Client: My target is an Mss4-like protein from flowering plants, possibly one domain of it: MVNYMLYISGELENLTNFQPRGGVDDPDFTYYFKLKCENCGEVTEKETCVSLNETLPLPKKGTTNLIQKCKFCKREGTVTMIPGRGSPLTNDSSETGKYAPLMVFDCRGYEPLDFAFSSGWKAESMEGTKFEDIDLSGGDFAEYDEKGECPVMISNVRAMFKVVDLSKKNL

My starting design is a 72-residue minibinder: NRALREVRRAKRSFIIEAVSVWRAKRGYERMAAAGEDPERSAKMVEALEVIAKALMKIIKALMKEEKELEKQ

In silico complex, binder last:
Amino acid sequence: MVNYMLYISGELENLTNFQPRGGVDDPDFTYYFKLKCENCGEVTEKETCVSLNETLPLPKKGTTNLIQKCKFCKREGTVTMIPGRGSPLTNDSSETGKYAPLMVFDCRGYEPLDFAFSSGWKAESMEGTKFEDIDLSGGDFAEYDEKGECPVMISNVRAMFKVVDLSKKNL
Amino acid sequence: NRALREVRRAKRSFIIEAVSVWRAKRGYERMAAAGEDPERSAKMVEALEVIAKALMKIIKALMKEEKELEKQ
């Protein structure tokens, strides 16, 4: 069992608080990424998807968000989401190239990789205009803030998974 | 509606260009503040501000056209 924190970054022009539409623990936000089997090393061809509100029972007790059998070696693993550790990406953090933590994934039998930015994001302009339906599947978002009389943009979005120790107070 | 899609596509393109111009302007502003070729840097800031203002006028015109097409 390994806990991976998903970190995100991007270039925010005149925008701040880049995060899922329902907040960092949005139960409906869907995470898309590939899985590498720890037993045979094969990477899934298609992205898997998980969300907090889609759960599966485990044989003994508790729930998980994904049960995945490797197509090659047939070993079974799980991905379980752990909310409560994320924060929005601020304008200041984006200007210094920093990453924001978003969601922890308890992975058993798999390593997550290649997170894909899709729809379901929000941000707000520095003047307070809300953009609550942001789709990044094309890699960027560009609009005009009428209140601020300036363009707003999200571009060069990046993500990484990093092994974390949840017993530490500062991840 | 093809006309609406074309206006929205144009608006997006000019917004991306405006952001590129603003980023370049900030670069020369930092050079000027650091004392790096201050006369040339200041001239570049002035030129890029003119370009940025022209792009804002185009974007505003496209937004007006977008609103008109949405009423149809």

What site does it cover?

Consultant: Mostly strands, where target Y144, C150, P151 and M153 offer nonpolar surface among acidic residues such as E11, E13, D140, E143 and E146. Two binder helices lie against it. All structures and binding effects here are predictions, not measurements.

Client: Does R12S compromise binding relative to the starting design?

Consultant: Yes, it is predicted to. R12, on binder helix 1, forms a salt bridge with target D140, whereas the short, neutral serine makes no lasting contact. Binder M56 also loses its packing against target P151. The start remains the incumbent, the best design so far.

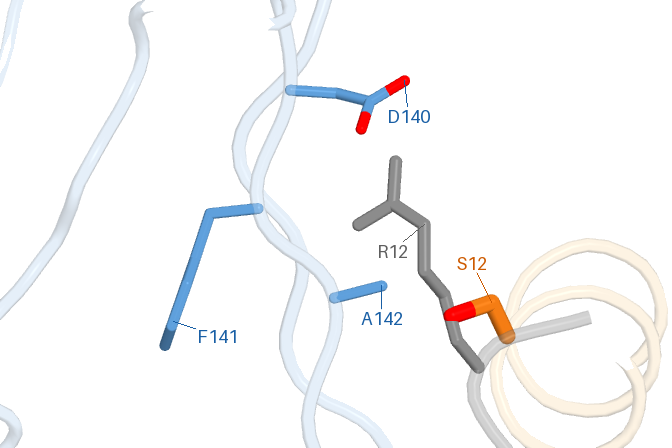
R12S near target D140, F141 and A142, with the old side chain gray, the new one orange and target residues blue. Here and below, any dashes link polar atoms that lie close in one sampled model; the text follows the consensus of the predictions, so the two can differ.

Client: Does I59E strengthen binding?

Consultant: No, predicted binding gets far weaker. I59, on binder helix 2, rests against target Y144. With glutamate there is no reliable bound arrangement, perhaps because a charge is costly to bury there.

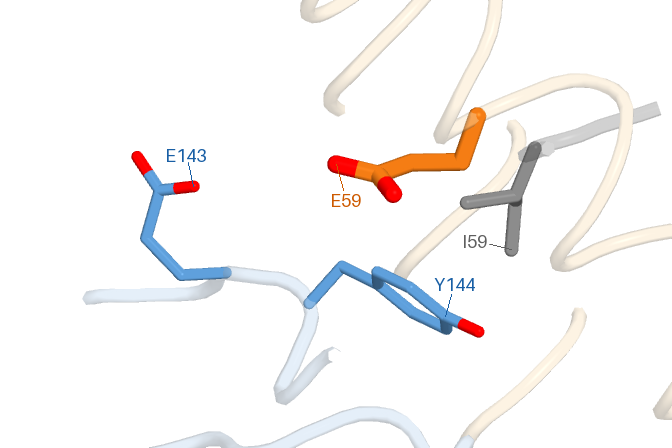
I59E beside target E143 and Y144.

Client: Where does the I15M variant land relative to the incumbent?

Consultant: Below it, as modelled. I15, on helix 1, covers target A142, E143 and Y144. With methionine the binder sits differently, and this residue meets target D140 and M153 instead. The stiffer, branched isoleucine may help fix the original placement.

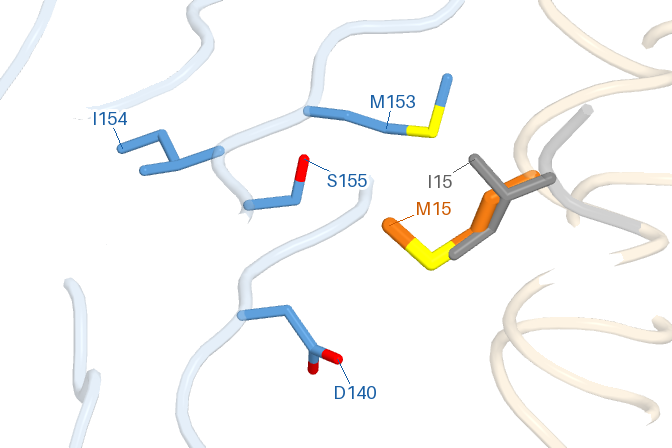
I15M near target D140, M153, I154 and S155, with the old binder laid onto the new pose.

Client: Is I16L a gain or a loss for binding?

Consultant: A predicted gain, so it becomes the incumbent. Both isomers reach from helix 1 to target M153, so the contacts alone don't explain it. Leucine branches farther from the backbone and may fit better.

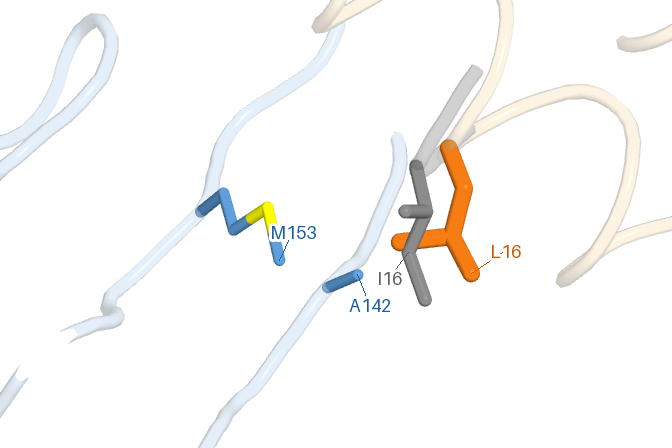
I16L beside target A142 and M153.

Client: Does L16V compromise binding relative to that new incumbent?

Consultant: Yes, in the prediction. Valine still touches target M153, but it is shorter and may fill the space less well. L16 stays.

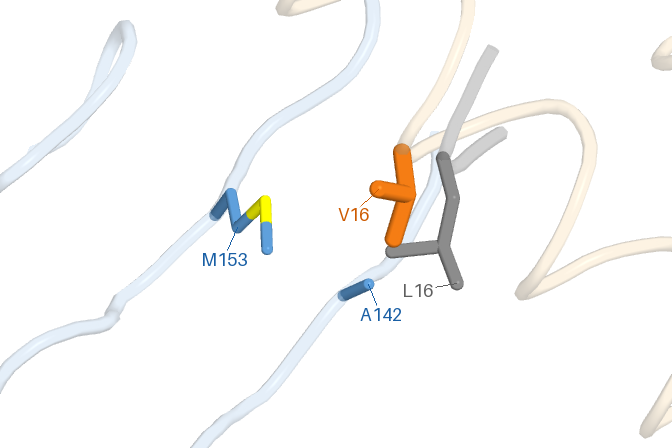
L16V beside target A142 and M153.

Client: Does R12N strengthen binding?

Consultant: No, computed binding gets much weaker. The salt bridge to target D140 disappears, and asparagine only grazes target A142. Like serine, it lacks the reach and charge this position seems to need.

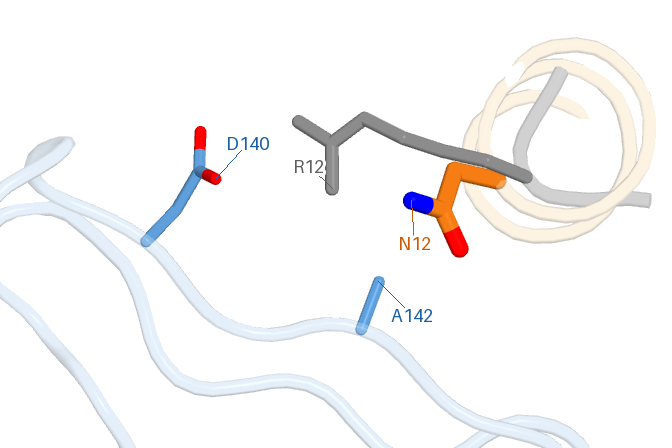
R12N near target D140 and A142.

Client: Where does the R26K variant land?

Consultant: On par with the incumbent, as predicted. Either side chain bridges from helix 1 to target E13, suggesting that positive charge is enough here. R26 is retained.

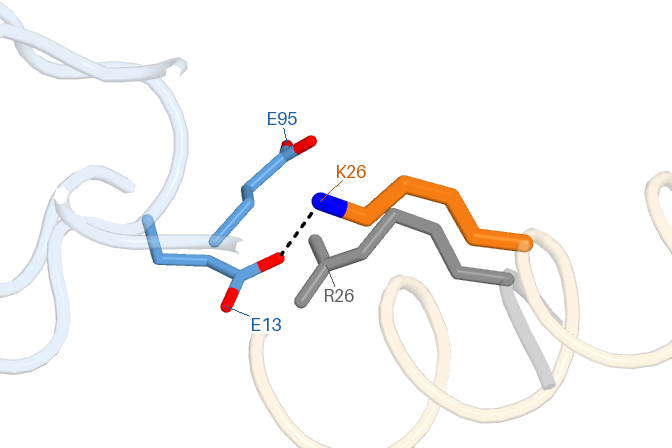
R26K near target E13 and E95.

Client: Is A61P a gain or a loss, in your view?

Consultant: Seemingly a gain in predicted binding, and it is carried forward. Neither residue at this helix 2 position steadily touches the target. Elsewhere, binder R26 gains a hydrogen bond to target N14 and a salt bridge to target E95, while binder K60 comes off target Y144. Proline usually disturbs helices, so it may act indirectly by adjusting how the binder sits.

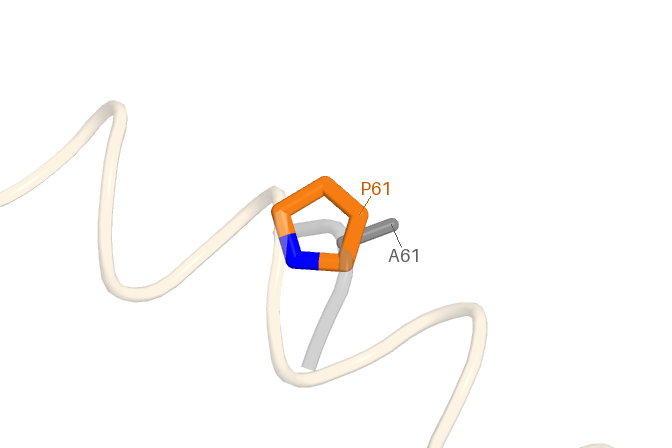
A61P, with no target residue close enough to draw.

Client: Does R30K compromise binding?

Consultant: No, it is predicted to roughly match the incumbent, which keeps R30. Lysine gives up this helix 1 residue's salt bridge with target E95, and binder R26 loses its hydrogen bond to target N14. Those contacts apparently add little.

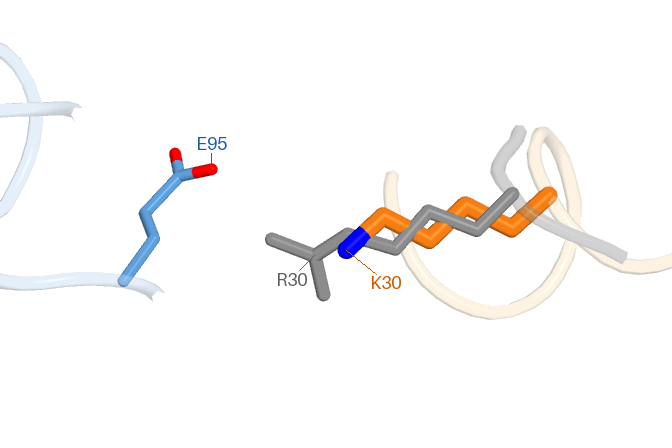
R30K near target E95.

Client: Does I59K strengthen binding?

Consultant: No, modelled binding gets far weaker. Lysine keeps contact with target Y144 and adds a salt bridge to target E146, while binder R26 loses its bridge to target E95. Either charge fares badly here, suggesting that an ion pair cannot replace isoleucine's nonpolar fit.

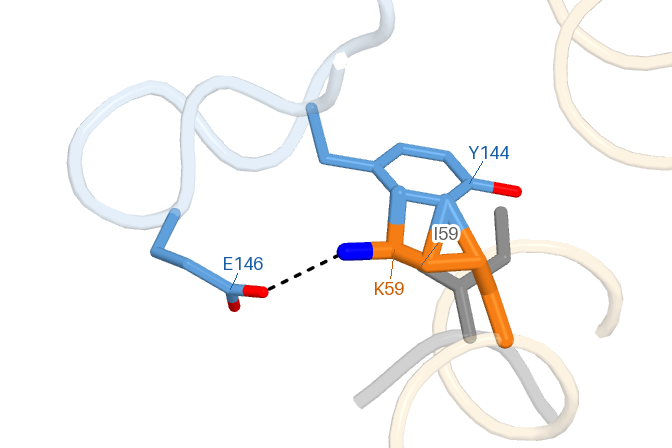
I59K beside target Y144 and E146.

Client: Where does the R23A variant land?

Consultant: Below the incumbent in predicted binding. From helix 1, R23 forms salt bridges with target E11 and E13, lies against the latter, and hydrogen-bonds to target S155. Alanine's methyl group keeps none of that network.

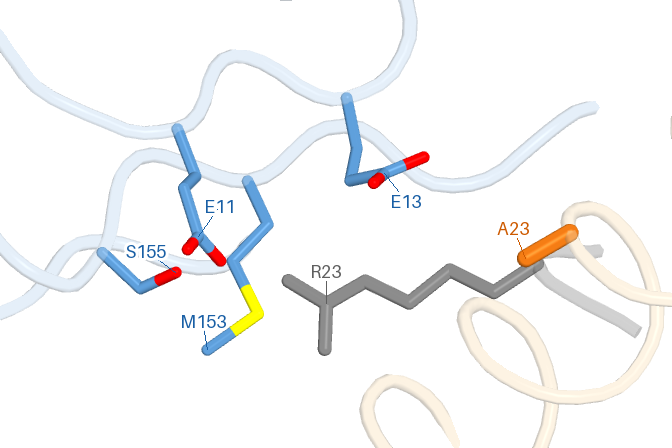
R23A near target E11, E13, M153 and S155.

Client: Would you call L16T a gain or a loss?

Consultant: A large predicted loss. Threonine only brushes target M153, where leucine sits snugly. Binder R26 and R30 lose their bridges to target E95, and binder M56 leaves target E149, though binder K60 regains target Y144. Threonine is about valine's size, so its polar hydroxyl may explain the steeper drop.

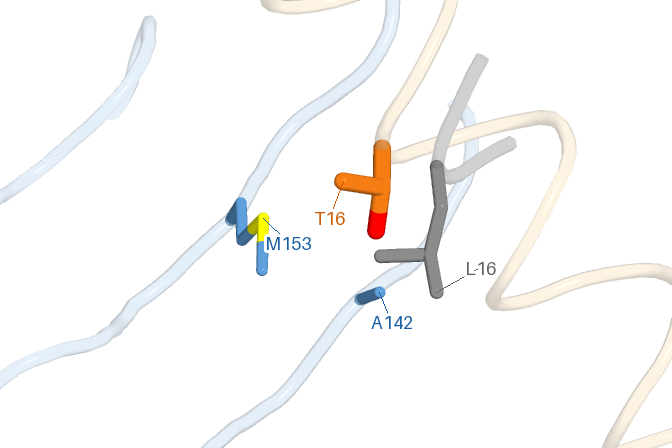
L16T beside target A142 and M153.

Client: Does I59N compromise binding?

Consultant: Yes, it is expected to. Asparagine still meets target Y144, and binder M56 picks up target C150 and P151, but binder R26 and R30 lose target E95. Position 59 seems to prefer a nonpolar side chain, with a neutral polar one costing less than a charge.

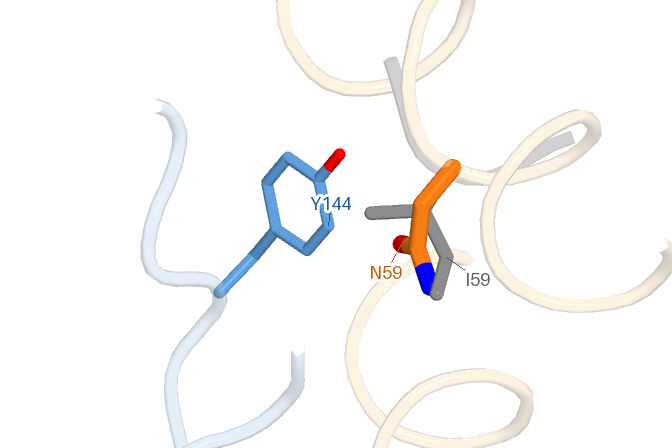
I59N beside target Y144.

Client: Does V19A strengthen binding?

Consultant: No, predicted binding falls sharply. V19, on helix 1, spans target P151 and M153, while alanine reaches only M153. Removing two methyl groups probably leaves a gap over the nonpolar patch.

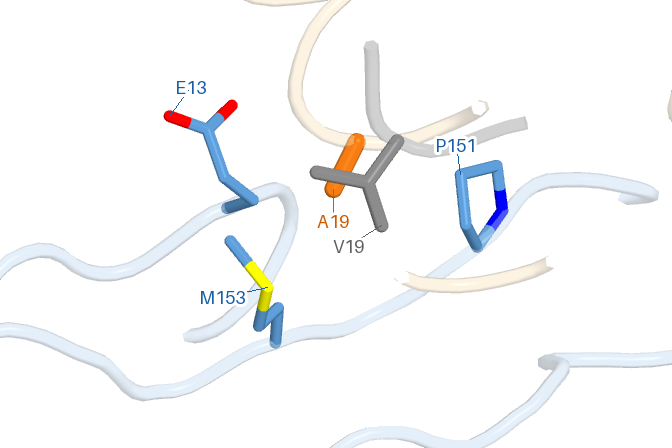
V19A near target E13, P151 and M153.

Client: Where does the K60V variant land?

Consultant: Above the incumbent, as computed, so it takes over. This helix 2 mutation trades a salt bridge with target E149 for packing against target Y144 and E146, and binder R30 loses its bridge to target E95. More nonpolar cover around the tyrosine plausibly outweighs both ion pairs.

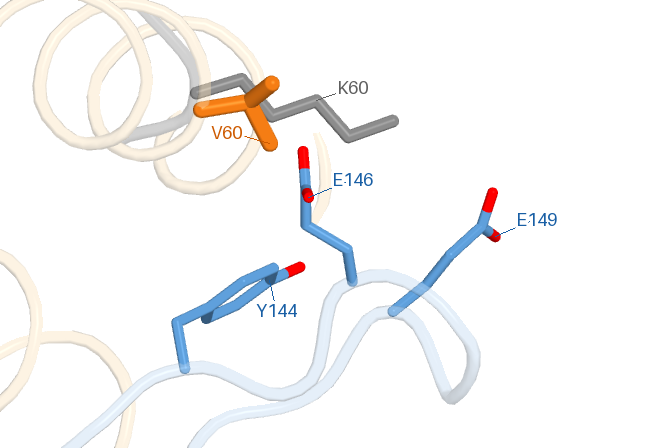
K60V near target Y144, E146 and E149.

Client: Is W22N a gain or a loss?

Consultant: Seemingly a loss, going by the prediction. The broad ring of W22, on helix 1, lies over target C150 and P151, whereas asparagine scarcely reaches P151. Binder M56 shifts from target E149 to P151, and binder V60 loses target E146. A small amide probably cannot cover the same surface.

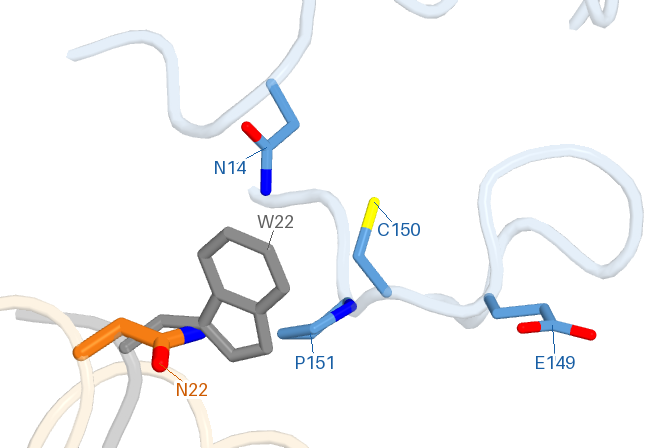
W22N near target N14, E149, C150 and P151.

Client: Does K11N compromise binding?

Consultant: Yes, severely, in the prediction. K11, on helix 1, pairs with target E143, but asparagine holds no steady contact, and binder V60 again loses target E146. A long, positive side chain appears important here.

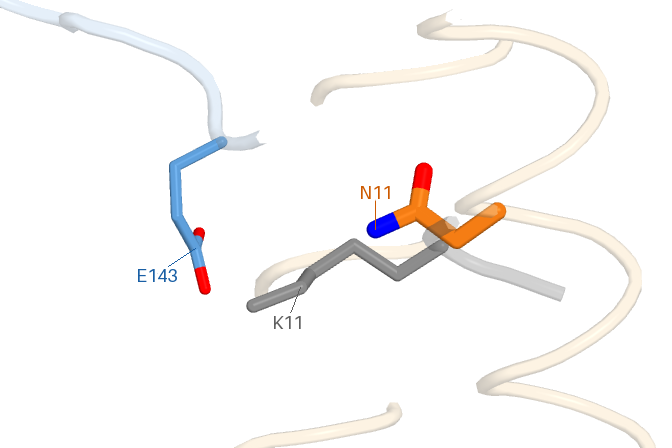
K11N near target E143.

Client: Which design is best overall?

Consultant: The I16L/A61P/K60V variant, predicted to bind far better than the start, with a confidently modelled interface: NRALREVRRAKRSFILEAVSVWRAKRGYERMAAAGEDPERSAKMVEALEVIAKALMKIIVPLMKEEKELEKQ

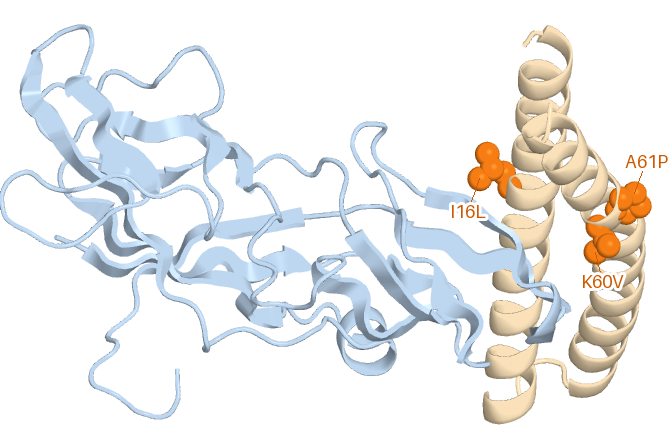
The final complex, with the target pale blue, the binder pale orange and the I16L/A61P/K60V side chains as orange spheres.

Client: What does this target want from a binder?

Consultant: The predictions favor a close-fitting nonpolar core bordered by positive charges. On binder helix 1, that means isoleucine at 15 against target A142 through Y144, leucine at 16 on target M153, valine at 19 across target P151 and M153, and tryptophan at 22 over target C150 and P151. On helix 2, they favor nonpolar I59 and V60 around target Y144. Binder M56 and M63 also lie there, but no variant tests them. Proline at 61 is favored in this design, though it is no general rule for helices.

Around that core, they favor binder K11, R12 and R23 facing target E143, D140 and the E11 and E13 pair, respectively. Arginine and lysine do about equally well at binder positions 26 and 30.

They argue against shrinking the core side chains, putting methionine at 15, or replacing the charges at 11, 12 and 23 with short neutral residues. They also disfavor polar residues at 16, 22 and 59, especially a charge at 59, even one that makes a salt bridge.